# Single changes to an antibody Fv against citrate lyase subunit gamma

The target was citrate lyase subunit gamma from an unclassified Oceanispirochaeta.

Target sequence (residues unprefixed): MQRSSDLETSAGSTGKSDVLVTVQRIKGDLKIELKSTLKNLYSESQKLIIKDTVNKLKEDHLLISVEDNQALDFVLKARLKAAVSALQRTEESS

Starting Fv (heavy chain H: and light chain L:, each numbered sequentially): VH: QVQLVQSGAEVKKPGASVKVSCKASGYNFLRFIMHWVRQAPGQRLEWMGDILVGRNDIGYNQKFKGRVTITRDTSASTAYMELSSLRSEDTAVYYCARDRGRAFASWGQGTLVTVSS VL: DIVMTQSPLSLPVTPGEPASISCRSRQSLQNDLGNNRLAWYLQKPGQSPQLLIYKASNRASGVPDRFSGSGSGTDFTLKISRVEAEDVGVYYCFQSYEEPYTFGGGTKLEIK

All structures and binding effects were computed rather than measured, and may be mistaken.

## L:D32Q

In the starting design, which served as the first template, L:D32 of CDR-L1 had no stable contact with the target. Once L:D32Q was made, the binder was predicted to grip about as tightly as the template. The glutamine hydrogen-bonded to the backbone of L30, but this probably did little more than replace a bond to water. The change was not kept.

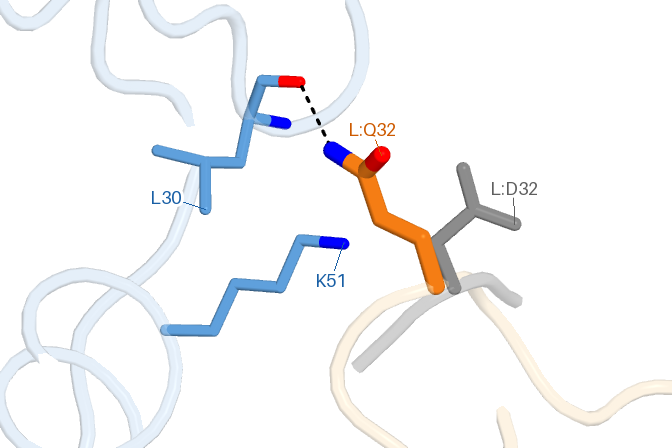
L:D32Q near target L30 and K51, with the old side chain in gray, the new one in orange and target residues in blue. Here and below, any dashes link polar atoms that lie close in one sampled model; the description keeps to bonds found in a majority of the models.

## H:R102E

H:R102, in CDR-H3, only grazed K58. With H:R102E applied, binding was expected to persist unchanged, and the template stood. The glutamate also just brushed K58, so the side chain was probably too loosely engaged for its charge to matter.

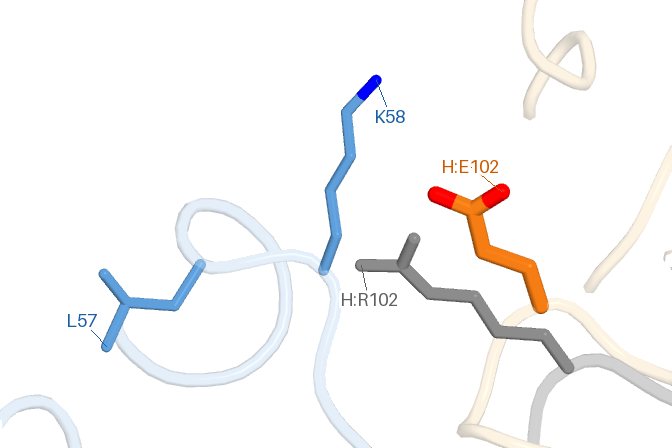
H:R102E near target L57 and K58.

## H:I58L

H:I58, in CDR-H2, lay at the fringe of K27. The H:I58L variant engaged the target as strongly as the template in the model, and was set aside. Leucine made the same marginal contact, as might be expected of an exchange between similar hydrophobic side chains.

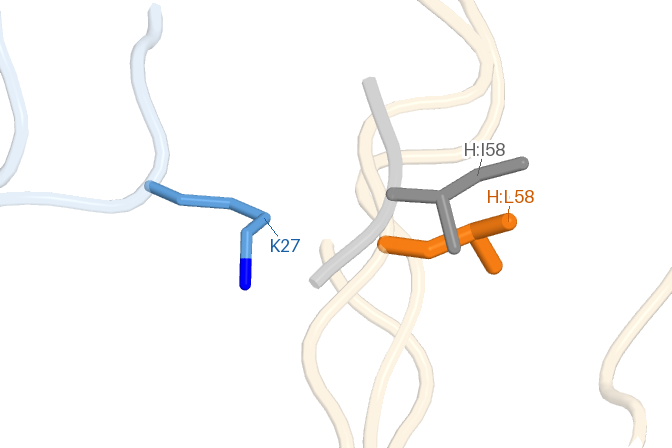
H:I58L beside target K27.

## L:N31D

L:N31, in CDR-L1, packed against and hydrogen-bonded to the target loop residue D29. Predicted affinity after L:N31D remained at the template's level. The aspartate lost those contacts and placed a negative charge near D29, and the contacts did not explain why this was tolerated. Asparagine was retained.

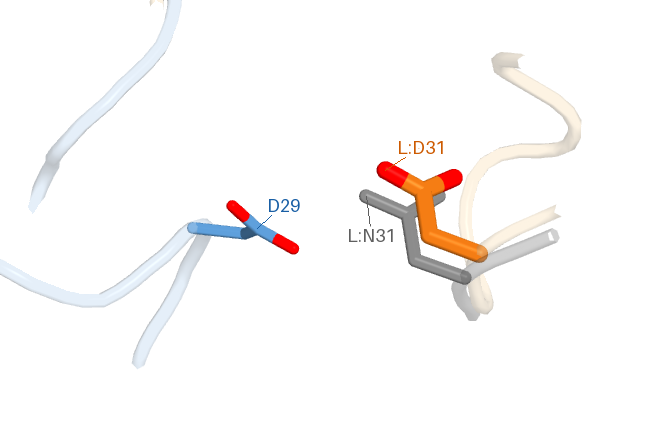
L:N31D beside target D29.

## H:D57N

H:D57, in CDR-H2, rested against K27. Once H:D57N was made, the modelled grip was about as tight as the template's, and the change was not adopted. Asparagine lay against K27 in the same way, suggesting that size and shape mattered more here than charge.

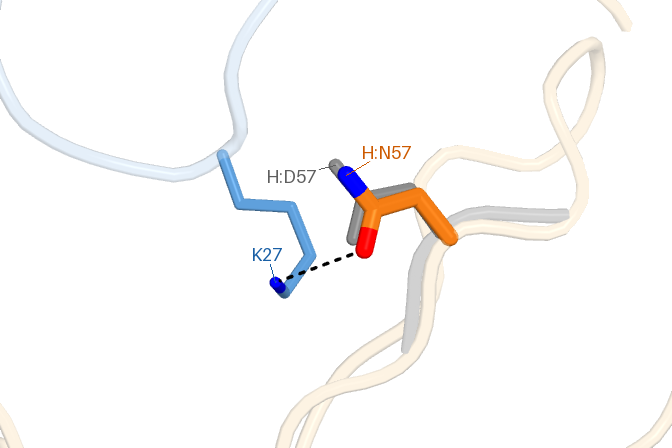
H:D57N beside target K27, with the old binder laid onto the new pose.

## H:R31S

H:R31, in CDR-H1, leaned on E91 of the target's C-terminal helix. With H:R31S applied, binding was expected to hold steady. Serine still touched E91, while H:N28 gained a backbone-to-backbone hydrogen bond with E91 and L:K55 bonded to the backbone of E59. Arginine's length and charge thus appeared dispensable, although the template was left as it was.

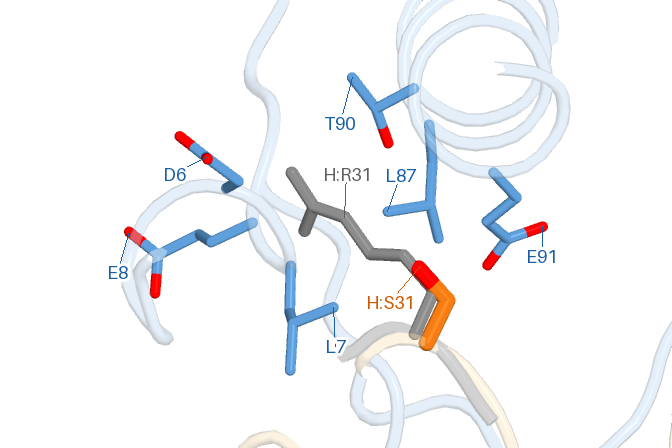
H:R31S among target D6, L7, E8, L87, T90 and E91.

## H:G101H

H:G101, in CDR-H3, made only glancing contact with the loop residues D60 and H61. The H:G101H variant was predicted to engage the target more strongly than the template. Histidine hydrogen-bonded to D60 and the backbone of K58. The neighboring H:R102 also formed a salt bridge with D29 and packed against D60 and H61. A polar ring in place of glycine probably both reached the target loop and helped seat CDR-H3 against it. This variant became the template.

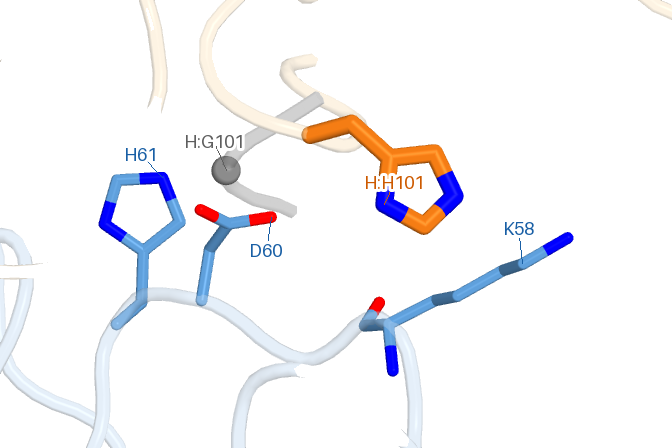
H:G101H with target K58, D60 and H61.

## H:D57Y

In the new template, H:D57 still lay against K27. Predicted affinity after H:D57Y fell below the template's, and the change was discarded. Tyrosine only skimmed R25 and K27, and the pose shifted. K27 gained contacts with H:D50 and L:E99, but H:N28 lost its hold on T90 and E91, and H:R31 its bond to the D6 backbone. Since asparagine had been tolerated, the ring's bulk was a likelier cause than the loss of charge.

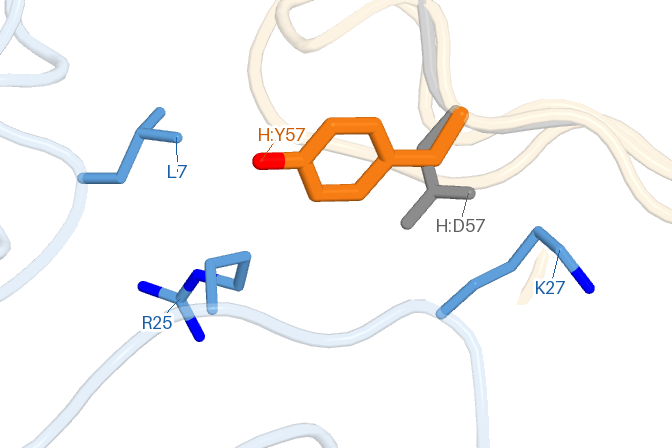
H:D57Y near target L7, R25 and K27, with the old binder laid onto the new pose.

## L:L33Y

L:L33, in CDR-L1, packed against L30, K51 and N55 and made a backbone hydrogen bond to N55. Once L:L33Y was made, the binder was predicted to hold the target about as tightly as the template. Tyrosine covered the same residues without that bond, and salt bridges appeared from L:D32 to K51 and from L:E99 to K27. These differences may have offset one another, and leucine stayed.

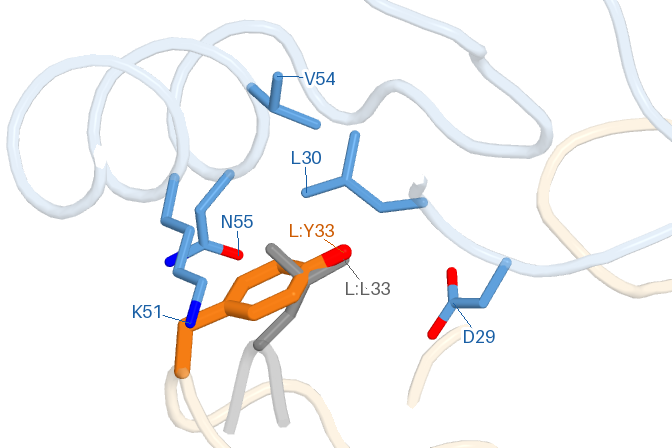
L:L33Y among target D29, L30, K51, V54 and N55.

## H:R102Y

H:R102 now hydrogen-bonded to the K27 backbone, formed a salt bridge with D29 and packed against D29, D60 and H61. With H:R102Y applied, binding was expected to strengthen. Tyrosine lay against G28, D60 and H61 and hydrogen-bonded to the backbones of G28 and H61. Packing also appeared between H:H101 and D60 and between L:N31 and D29, although H:L52 lost R25 and L:R37 lost its salt bridge with D60. A rigid ring with a hydroxyl probably fitted between these target loops better than flexible arginine. The change joined H:G101H in the template.

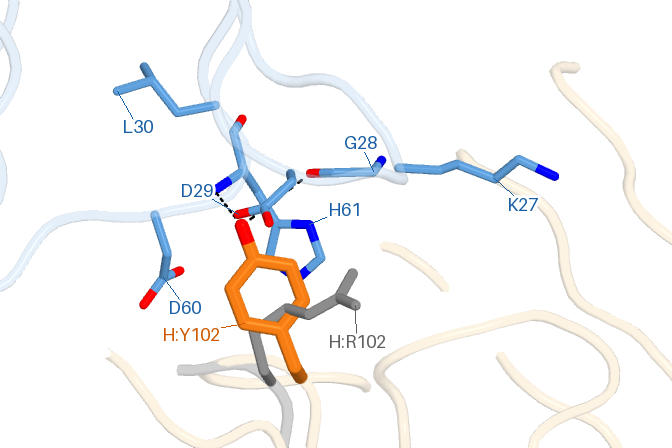
H:R102Y among target K27, G28, D29, L30, D60 and H61.

## L:N31F

L:N31 both touched and hydrogen-bonded to D29 in the updated template. The L:N31F variant engaged the target less strongly in the model and was dropped. Phenylalanine touched D29 but could not hydrogen-bond, L:L33 lost its contacts with L30, K51 and N55, and H:R100 came near the like-charged R25. Aspartate had also lacked the bond without penalty, so displacement of CDR-L1 by the large ring seemed the better explanation.

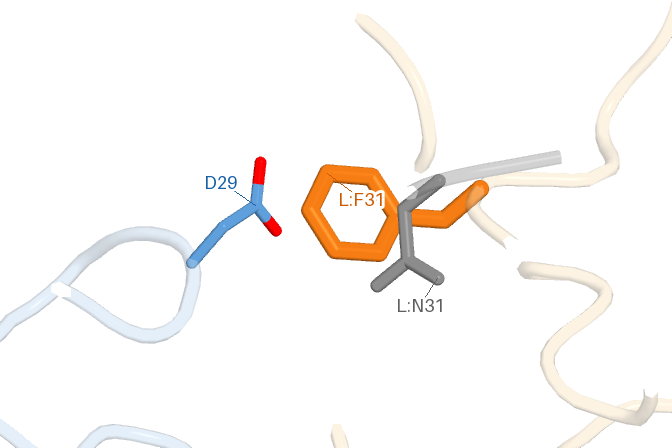
L:N31F beside target D29.

## H:I33Y

H:I33, in CDR-H1, packed against K27 and H61. Predicted affinity after H:I33Y fell far below the template's, and isoleucine was kept. Tyrosine added contact with I26 and a hydrogen bond to the K27 backbone, and L:E99 gained a salt bridge with K27. However, H:L52 no longer packed against K27, H:D57 lost a salt bridge it had by then formed with it, and H:N28 lost its bond to the T90 backbone. The larger side chain probably crowded the site that held the lysine.

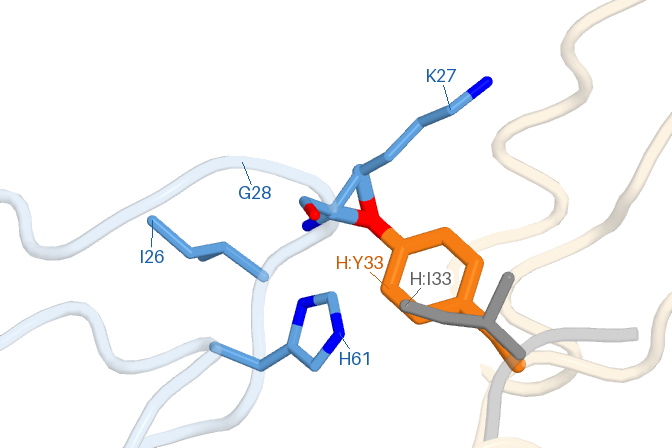
H:I33Y with target I26, K27, G28 and H61.

## H:L30Q

H:L30, in CDR-H1, rested on Q2 near the target's N-terminus. Once H:L30Q was made, the predicted grip stayed close to the template's, and the change was not taken forward. Glutamine scarcely reached Q2, suggesting that this peripheral contact contributed little.

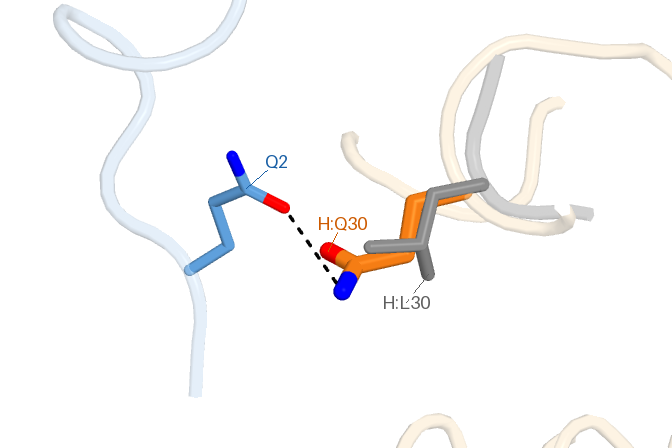
H:L30Q beside target Q2.

## H:F32P

H:F32, in CDR-H1, packed against E91. With H:F32P applied, binding was expected to weaken, so the template stood. Proline made no lasting target contact, and H:H101 stopped packing against D60, although H:L52 regained R25. The phenyl ring may have supported CDR-H3 as well as covering E91.

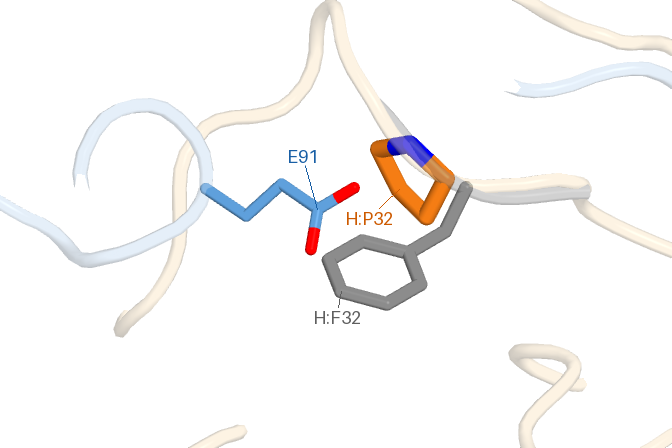
H:F32P near target E91.

## H:F32K

The same phenylalanine, lying against E91, was next replaced by lysine. The H:F32K variant was predicted to engage the target less strongly than the template and was not kept. Lysine formed a salt bridge with E91, but H:H101 again lost its packing against D60. This loss, shared with proline, suggested a structural role for the ring that a complementary charge could not fill.

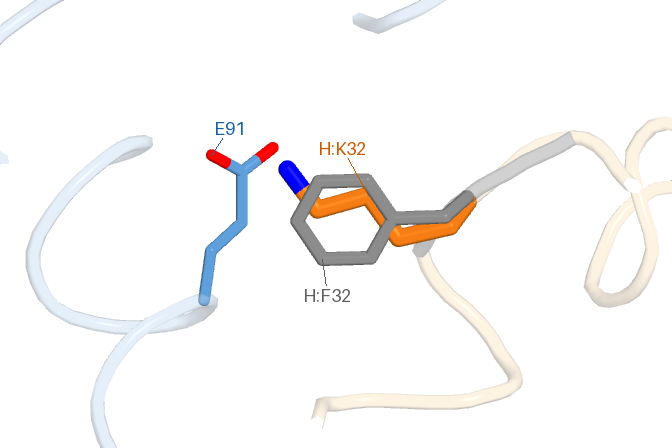
H:F32K beside target E91.

## H:R55L

H:R55, in CDR-H2, packed against L7 and the strand residue Q24, to which it also hydrogen-bonded. Predicted affinity after H:R55L was about that of the template, and arginine remained. Leucine left Q24 and lay against Q2, R3 and L7, apparently trading the polar contact for packing of similar value.

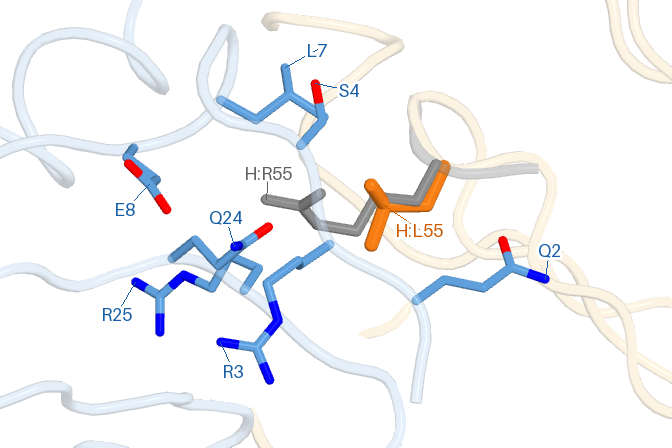
H:R55L among target Q2, R3, S4, L7, E8, Q24 and R25.

## H:R31F

H:R31 now packed against L7 and E91 and hydrogen-bonded to the backbones of D6 and L7. Once H:R31F was made, the binder was predicted to grip more tightly than the template. Phenylalanine packed against L7, L87, T90 and E91, a partly hydrophobic patch formed by the target's terminal helices, while L:L33 lost contact with N55. Covering the leucines probably outweighed the lost hydrogen bonds, an advantage that the small serine had not offered. The change was kept.

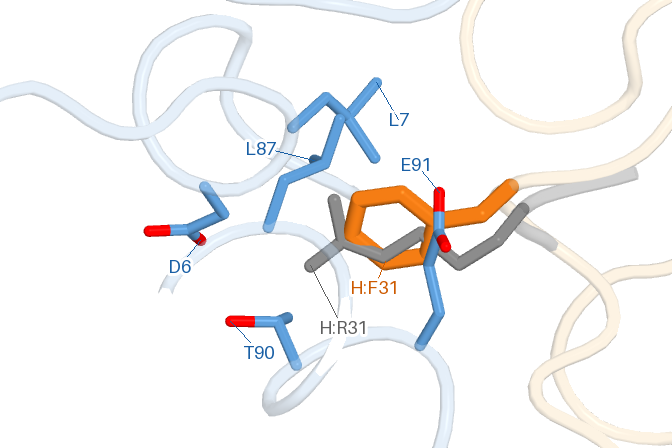
H:R31F among target D6, L7, L87, T90 and E91.

## Final design and target preferences

The best design combined H:G101H, H:R102Y and H:R31F. It was predicted to bind far better than the starting Fv, and its interface was modelled with confidence.

Final sequence: VH: QVQLVQSGAEVKKPGASVKVSCKASGYNFLFFIMHWVRQAPGQRLEWMGDILVGRNDIGYNQKFKGRVTITRDTSASTAYMELSSLRSEDTAVYYCARDRHYAFASWGQGTLVTVSS VL: DIVMTQSPLSLPVTPGEPASISCRSRQSLQNDLGNNRLAWYLQKPGQSPQLLIYKASNRASGVPDRFSGSGSGTDFTLKISRVEAEDVGVYYCFQSYEEPYTFGGGTKLEIK

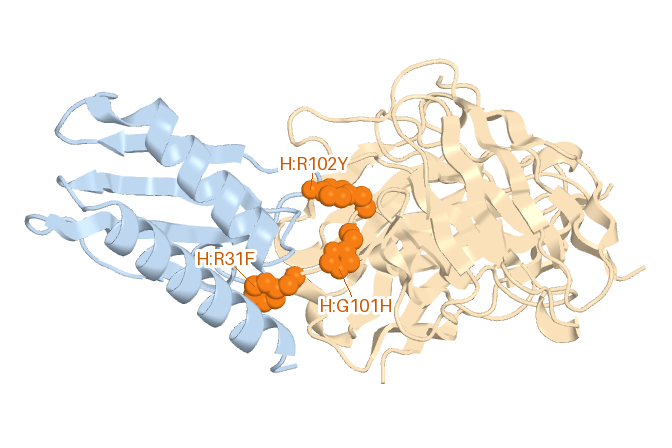
The final complex, with the target in pale blue, the binder in pale orange and the side chains that differ from the start as orange spheres.

The predictions favored rings where the target offered room. Histidine at H:101 and tyrosine at H:102 combined packing with hydrogen bonding on the loops bearing G28, D60 and H61. A hydrophobic phenylalanine at H:31 suited the helical patch around L7 and L87. Beside it, H:F32 was best left aromatic, and H:N28 hydrogen-bonded to the backbone of T90, E91 and S93.

Around K27, the predictions favored compact side chains: H:I33 and H:L52 for packing, H:D50 for a salt bridge, and aspartate or asparagine at H:57. Near D29 they favored a small polar residue at L:31, with the basic L:R37 and L:K55 pairing with D29 and D60. Positions H:30, H:55, H:58, L:32 and L:33 tolerated the changes tried without predicted gain.

The models argued against bulky aromatics at H:33, H:57 and L:31, and against proline or lysine at H:32. A new hydrogen bond or salt bridge brought no predicted benefit when it cost the packing of other residues.